# Tuning a nanobody against a nucleotidyltransferase-like protein

Target, a nucleotidyltransferase-like protein from Schleiferia thermophila: MIFGISYSIPEVILKLSEINESTALLAGKYHDVQYLCSFFKVKVLYLVGSAARAQHQQGEDFDFLVDFTENNPDERAKLLIALKNQLNSLFNIHIDLYEINDPEVEQPIHHKSEKILIYRK

Starting binder, a nanobody (VHH): QVQLQESGGGLVQPGGSLRLSCAASGSISDFDAVGWYRQVPGKERELVATIFSRNKKLFADSARGRFTISRGNAKNTVYLQMNNLKPEDTAVYYCWSFEYSPYDGETWGQGTQVTVSS

The target site is mostly helical. Its nonpolar and aromatic residues, including Y35, L36, F39, F40, L79, A82 and L90, lie among polar ones such as D32, K78, N85, Q86 and S89. Numbering is sequential along each chain rather than by an antibody scheme.

All structures and binding outcomes here are computed, not measured. Each variant changes binder residues in the parent, the best design so far.

## 1. F52L/E106Y

F52 in CDR2 rests against target Y35, L36 and F39. E106 in CDR3 touches target A82 and hydrogen-bonds to N85. Can leucine and tyrosine take over?

Result: The predicted effect is strongly negative, with no reliable binding pose. Losing a broad ring or crowding the target helix could each be responsible.

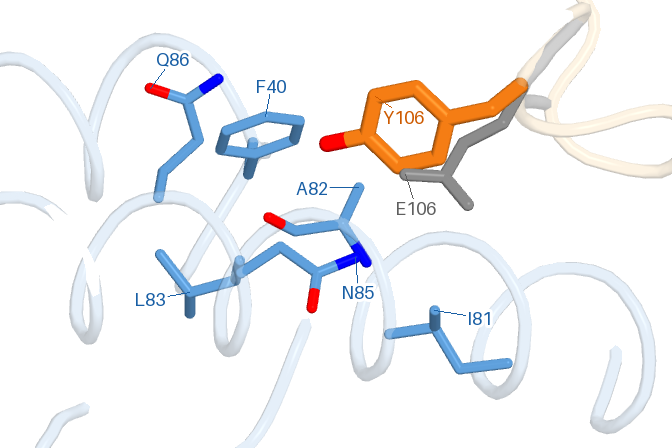
E106Y laid onto the parent's pose near target A82, N85 and Q86, with the old side chain gray, the new one orange and target residues blue. Here and below, any dashes link polar atoms that lie close in one sampled model; the discussion ignores those that don't recur across predictions.

## 2. D32L/L58M/Y103N

Binder D32 in CDR1 touches target F39, and L58 in CDR2 meets target D32 and L36. Y103 in CDR3 hydrogen-bonds to target E70 and touches E75. What does replacing all three do?

Result: Predicted binding is about unchanged, so the parent stays. Binder L32 keeps its contact, M58 also reaches target Y35, and N103 only grazes target E75. New backbone hydrogen bonds from binder D104 may offset contacts lost at binder F98 and Y100.

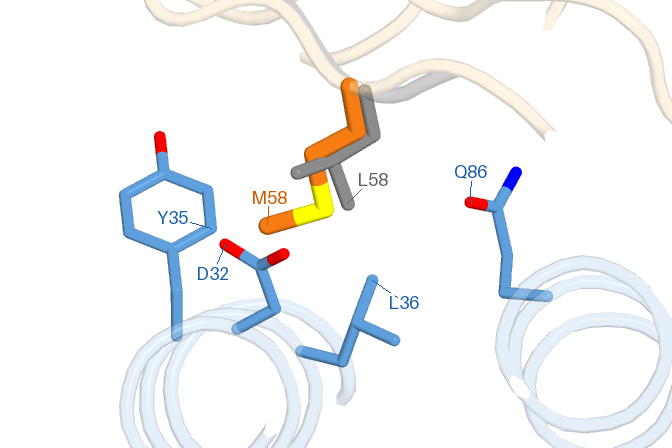
L58M beside target D32, Y35 and L36.

## 3. K56Y/Y100F

K56 in CDR2 forms a salt bridge with target D32 and leans on Y35. Y100 in CDR3 contacts target F39, K41 and L79, and hydrogen-bonds to the F39 backbone. How does the interface respond without that charge and that hydroxyl?

Result: The variant is predicted to strengthen binding and becomes the parent. Y56 hydrogen-bonds to target D32 while lying against Y35, and F100 keeps its nonpolar contacts. Tyrosine plausibly suits both an acidic and an aromatic neighbor, though either change could supply the gain.

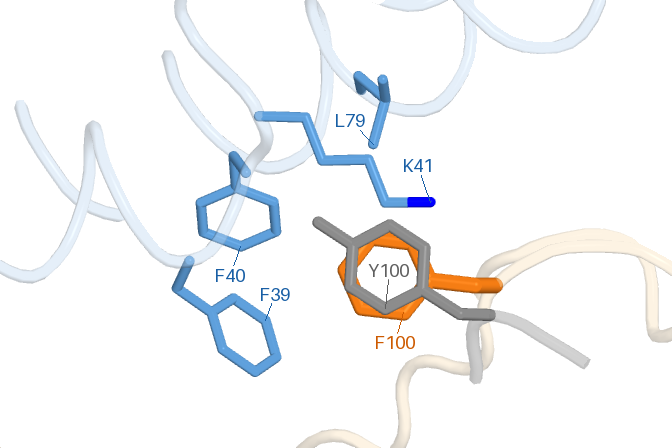
Y100F among target F39, F40, K41 and L79.

## 4. L58F/G105W

L58 now touches target D32, L36 and L90, while G105 in CDR3 brushes target K78. Is there room for two large rings?

Result: The predicted effect is strongly negative, and the binder has no dependable placement. Crowding at either position is a possible cause.

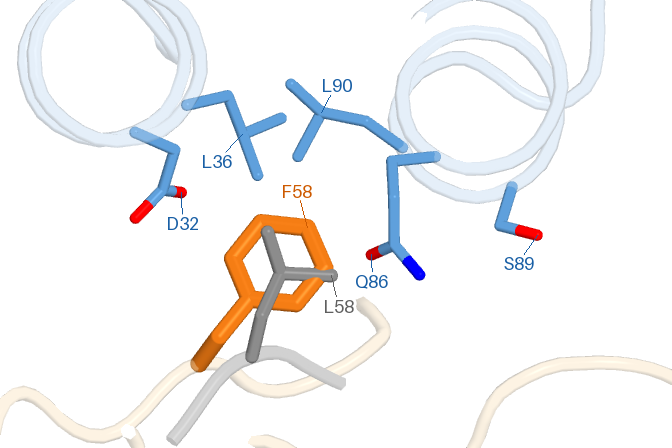
L58F near target D32, L36, Q86 and L90.

## 5. L58Y/S101A

L58 sits between target D32, L36 and L90, and S101 in CDR3 has no lasting target contact. How do tyrosine and alanine fare?

Result: This pair is predicted to weaken binding greatly, leaving the pose uncertain. Since S101 contributes little directly, the ring at 58 is the likelier cause.

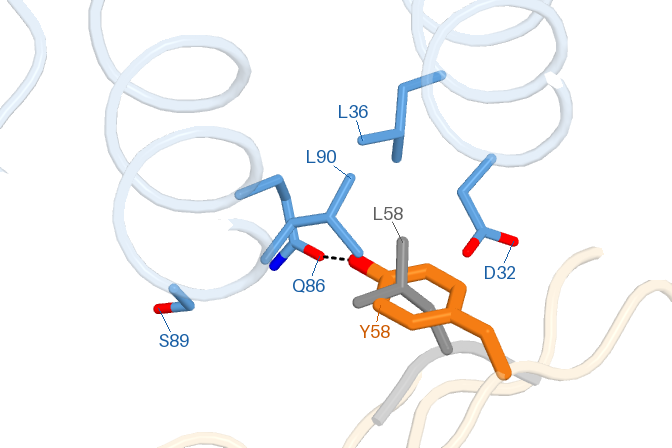
L58Y near target D32, L36, Q86 and L90.

## 6. A33L/T50V/L58D

A33 in CDR1 touches target F39, T50 in CDR2 hydrogen-bonds to target Q86, and L58 lies by target D32, L36 and L90. What follows from rearranging their size and polarity?

Result: No trustworthy pose emerges, and the predicted effect is strongly negative. Valine cannot make threonine's hydrogen bond, aspartate may repel target D32, and leucine may crowd target F39.

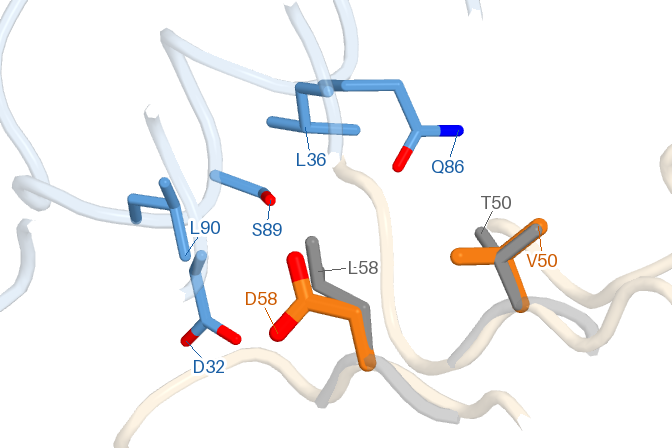
L58D and T50V laid onto the parent's pose near target D32, L36 and Q86.

## 7. T50Y/R54Y/Y56F

In CDR2, T50 bonds to target Q86, R54 skims target Y35, and Y56 engages target D32 and Y35. What does this set of aromatics do?

Result: It is predicted to weaken binding sharply, with no reliable pose. Tyrosine may be too large at 50, and F56 lacks a hydroxyl for target D32.

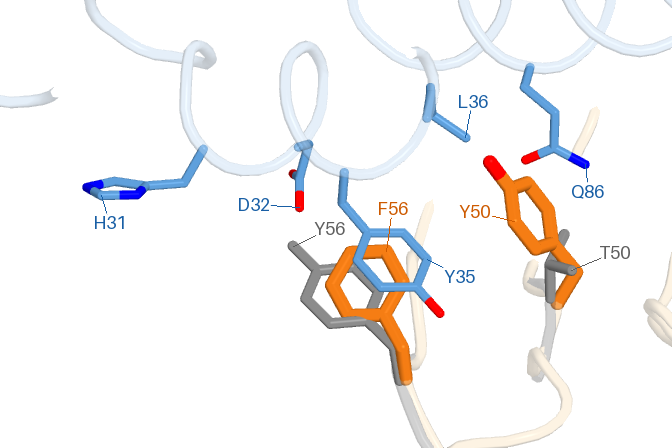
Y56F and T50Y laid onto the parent's pose near target D32, Y35 and Q86.

## 8. S53R/F98M

S53 in CDR2 grazes target F39, and F98 in CDR3 nestles against target F40, L79 and A82. How do long, flexible side chains compare?

Result: The predicted effect is negative. R53 only brushes target Y35, while M98 keeps target F40 and A82 but loses L79. Methionine probably covers this nonpolar patch less fully than a ring.

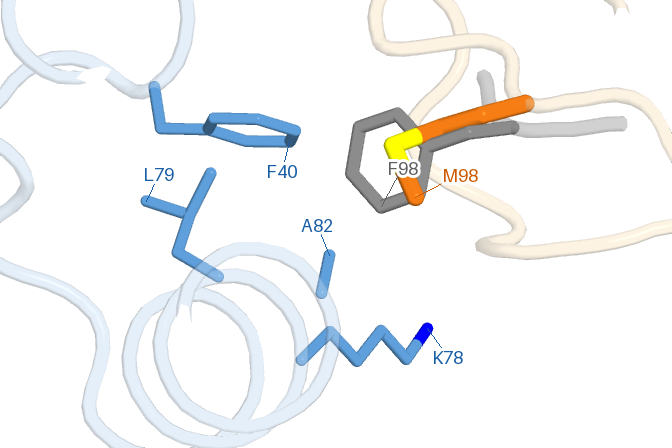
F98M beside target F40, L79 and A82.

## 9. L58Q/S101H

L58 contacts target D32, L36 and L90, whereas S101 has no steady partner. Do glutamine and histidine suit these spots?

Result: The variant is predicted to weaken binding. Q58 makes only glancing contacts, and H101 finds no partner. Binder Y37 gains a hydrogen bond to target Q86 as T50 loses its own. Glutamine's polar tip may be a poor match for the target's leucines.

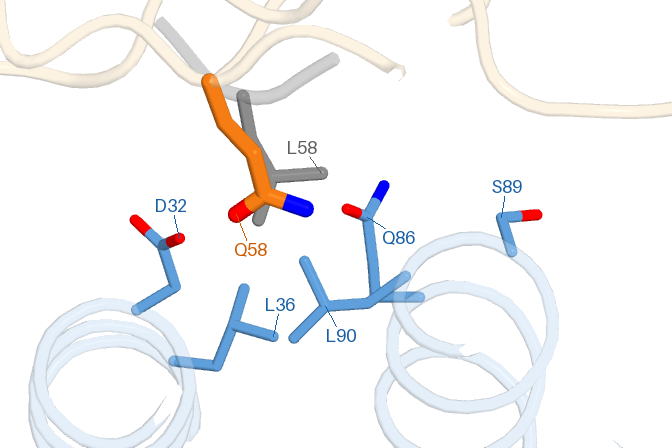
L58Q near target D32, L36, Q86 and L90.

## 10. P102S/Y103K

Neither P102 nor Y103 in CDR3 holds a steady target contact in this parent. Does changing them matter?

Result: The predicted effect is positive, making this the new parent. The S102 backbone hydrogen-bonds to target K78, which K103 just grazes. Binder Y37 and L47 in the framework gain hydrogen bonds to target Q86 and S89. Removing proline may let the loop settle differently, but the two changes cannot be separated.

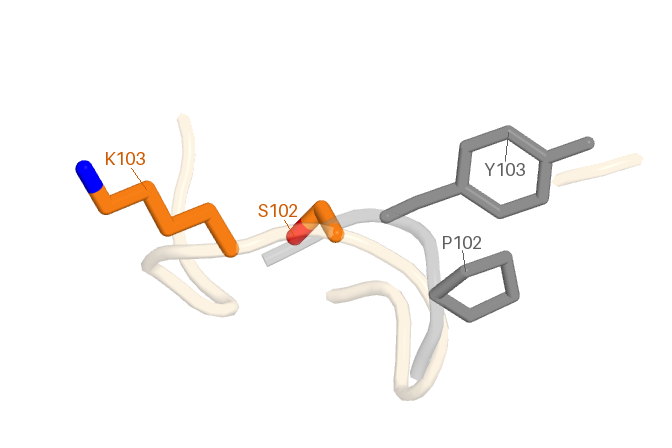
Y103K and P102S with the old binder laid onto the new pose, and no target residue close enough to draw.

## 11. Y56N/F98M/D104S

Y56 engages target D32 and Y35, and F98 contacts target F39, F40, K78 and A82. D104 in CDR3 brushes target K78. Can smaller side chains serve?

Result: Together they are predicted to weaken binding greatly, and the pose is unresolved. Removing two contacting rings is the likely cause.

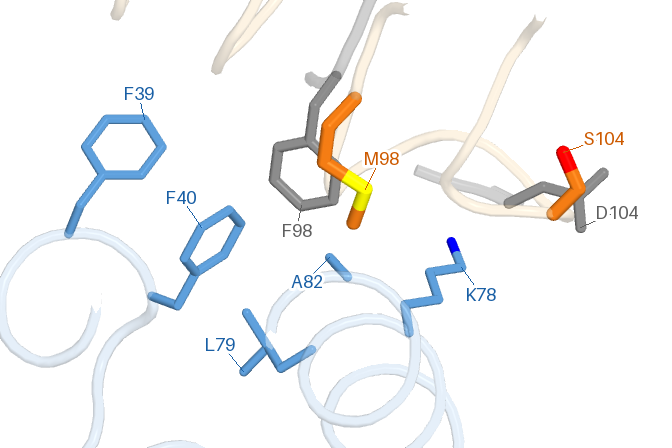
F98M and D104S near target F39, F40, K78 and A82.

## 12. Y56N/S101T

Y56 bonds to target D32 and rests on Y35, while S101 now skims target K78. What happens when asparagine is paired with threonine?

Result: The predicted effect is strongly negative. N56 touches and hydrogen-bonds to target Y35 but no longer bonds to target D32, and other contacts with target D32 and F39 disappear. T101 behaves much like serine, which points to asparagine's shorter reach.

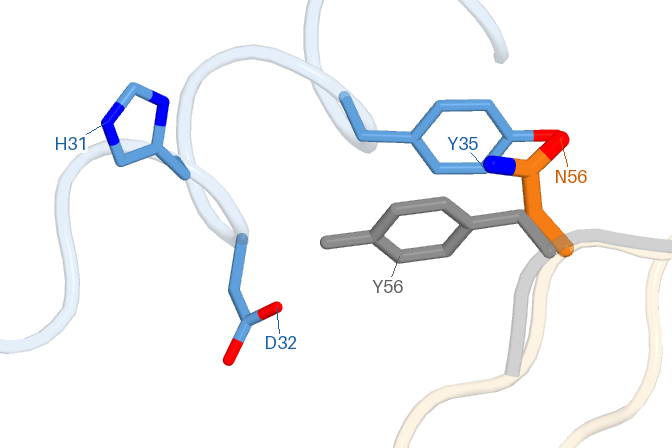
Y56N beside target H31, D32 and Y35.

## 13. S53E/S102N

S53 lightly touches target F39, and the S102 backbone bonds to target K78. What do longer polar side chains bring?

Result: The predicted effect is neutral, and the parent is kept. E53 contacts target F39 and bonds through its backbone to Y35, perhaps offsetting a lost salt bridge between binder R64 and target D32. N102 keeps the backbone bond, which evidently does not need serine.

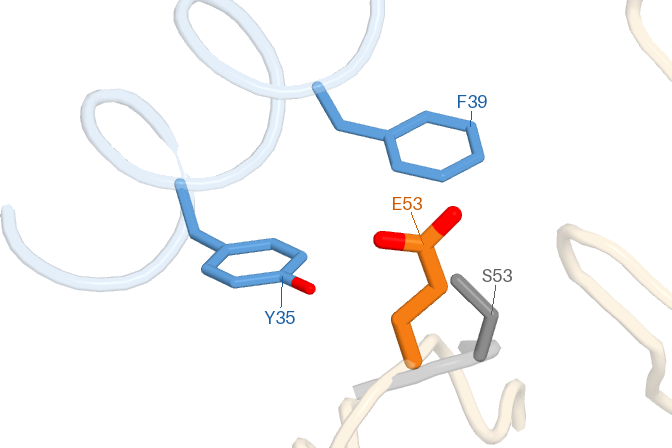
S53E beside target Y35 and F39.

## 14. D32T/L58G

Binder D32 lies against target F39, and L58 against target D32, L36 and L90. How does the interface take threonine and glycine?

Result: Predicted binding weakens sharply, with no dependable pose. Binder position 32 accepted leucine earlier, so the gap left by glycine is the stronger suspect.

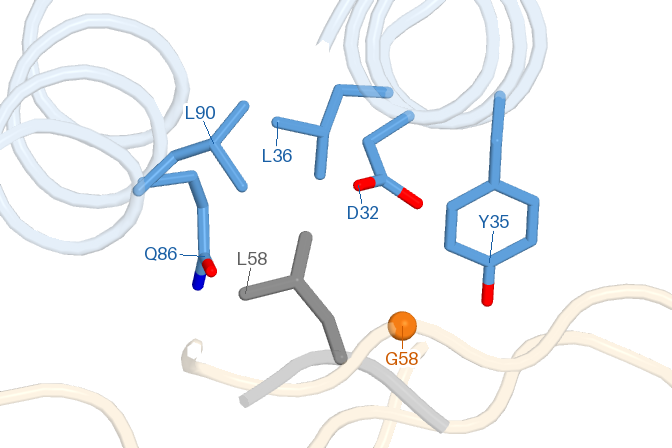
L58G near target D32, L36 and L90.

## 15. F52Y/F100I

F52 contacts target Y35, L36 and F39. F100 contacts target F39, K41 and L79, and its backbone bonds to K78. Are these chemically similar replacements equivalent?

Result: The predicted effect is strongly negative. Y52 loses target L36, I100 retains only target K41, and binder T50 loses its bond to target Q86. The added hydroxyl may fit poorly, and isoleucine probably cannot span what the ring did.

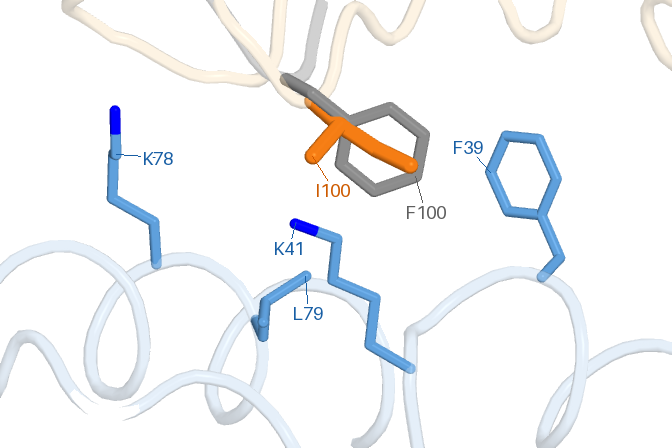
F100I near target F39, K41, K78 and L79.

## 16. S53N/R54D/L58I

S53 and R54 graze target F39 and Y35 respectively, and L58 meets target D32, L36 and L90. What comes of an amide, a charge reversal and a shifted branch?

Result: The combination is predicted to strengthen binding and becomes the parent. D54 touches and hydrogen-bonds to target Y35, I58 keeps target D32 and L36, and N53 has no steady contact. Framework E44 also bonds to target N88. The short acid at 54 plausibly helps, though it is not tested alone.

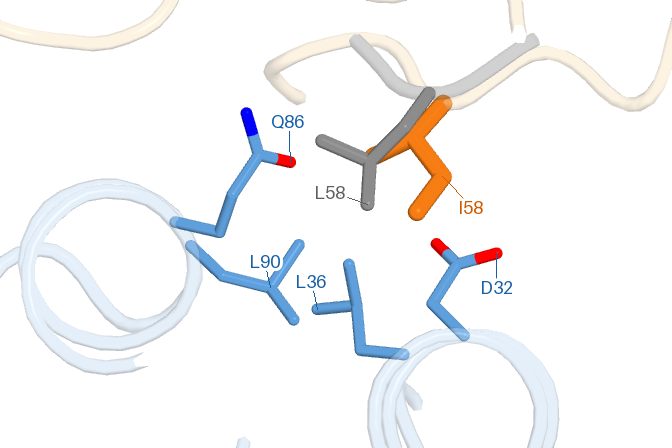
L58I near target D32, L36, Q86 and L90.

## 17. K57L/K103S

K57 in CDR2 has no lasting target contact, and K103 only skims target K78. Do these positive charges matter?

Result: Predicted binding hardly moves, so the parent stands. L57 brushes target D32 and S103 brushes target K78, suggesting that both positions are peripheral.

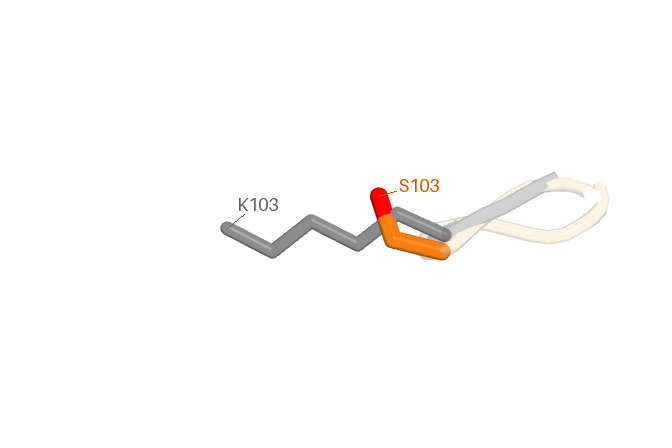
K103S, with no target residue close enough to draw.

## 18. I58T/G105T

I58 contacts target D32 and L36, and G105 grazes target K78. How does threonine do in both places?

Result: The predicted effect is about neutral, and the parent remains. T58 trades those contacts for a hydrogen bond to target Q86, while T105 still grazes target K78. Framework contacts gained at target Q86 and S89 may balance hydrogen bonds lost from binder Y37 and E44.

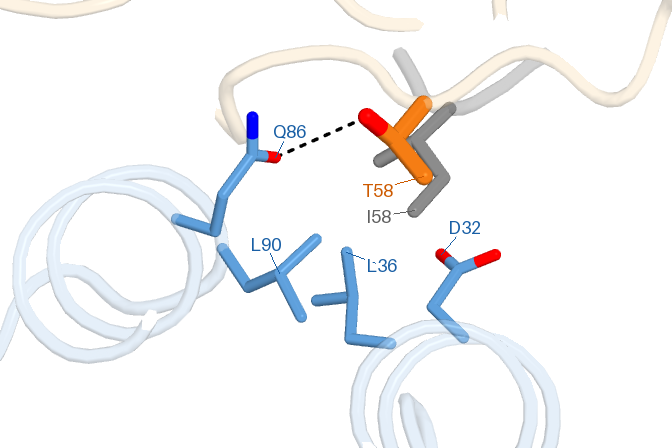
I58T near target D32, L36, Q86 and L90.

## What this target wants

The best design is variant 16, which carries S53N/R54D/K56Y/L58I/Y100F/P102S/Y103K. It is predicted to bind far more strongly than the start, with a confidently modelled interface.

Final binder: QVQLQESGGGLVQPGGSLRLSCAASGSISDFDAVGWYRQVPGKERELVATIFNDNYKIFADSARGRFTISRGNAKNTVYLQMNNLKPEDTAVYYCWSFEFSSKDGETWGQGTQVTVSS

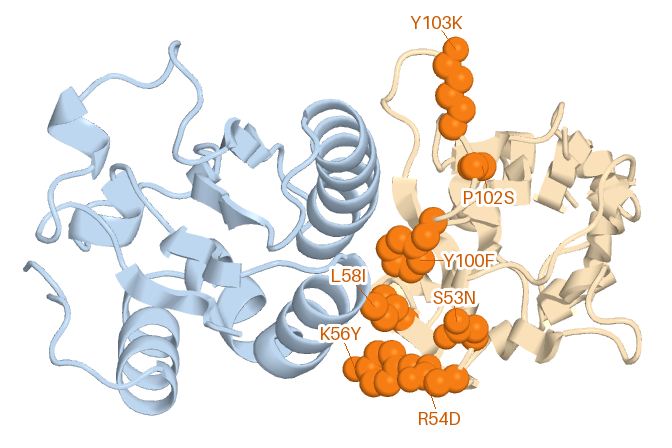
The final complex, with the target pale blue, the binder pale orange and side chains that differ from the start as orange spheres.

Because every variant combines changes, single-position preferences are inferences. The predictions favor phenylalanines at binder 52, 98 and 100, surrounding target F39 and covering its nonpolar neighbors. They favor tyrosine at binder 56, bridging target D32 and Y35, with aspartate at 54 as another partner for target Y35. Binder 58 appears to suit a moderate, uncharged side chain such as isoleucine, leucine or methionine, or a threonine that bonds to target Q86.

Around this core, the favored design has hydrogen bonds from binder Y37, T50 and E106 to target N85 and Q86, and from the CDR3 backbone to target K78. Binder 57 and 103 appear tolerant.

The predictions argue against rings, glycine, aspartate or glutamine at binder 58, against replacing T50 with valine or tyrosine, and against shrinking the aromatics at 52, 56, 98 and 100.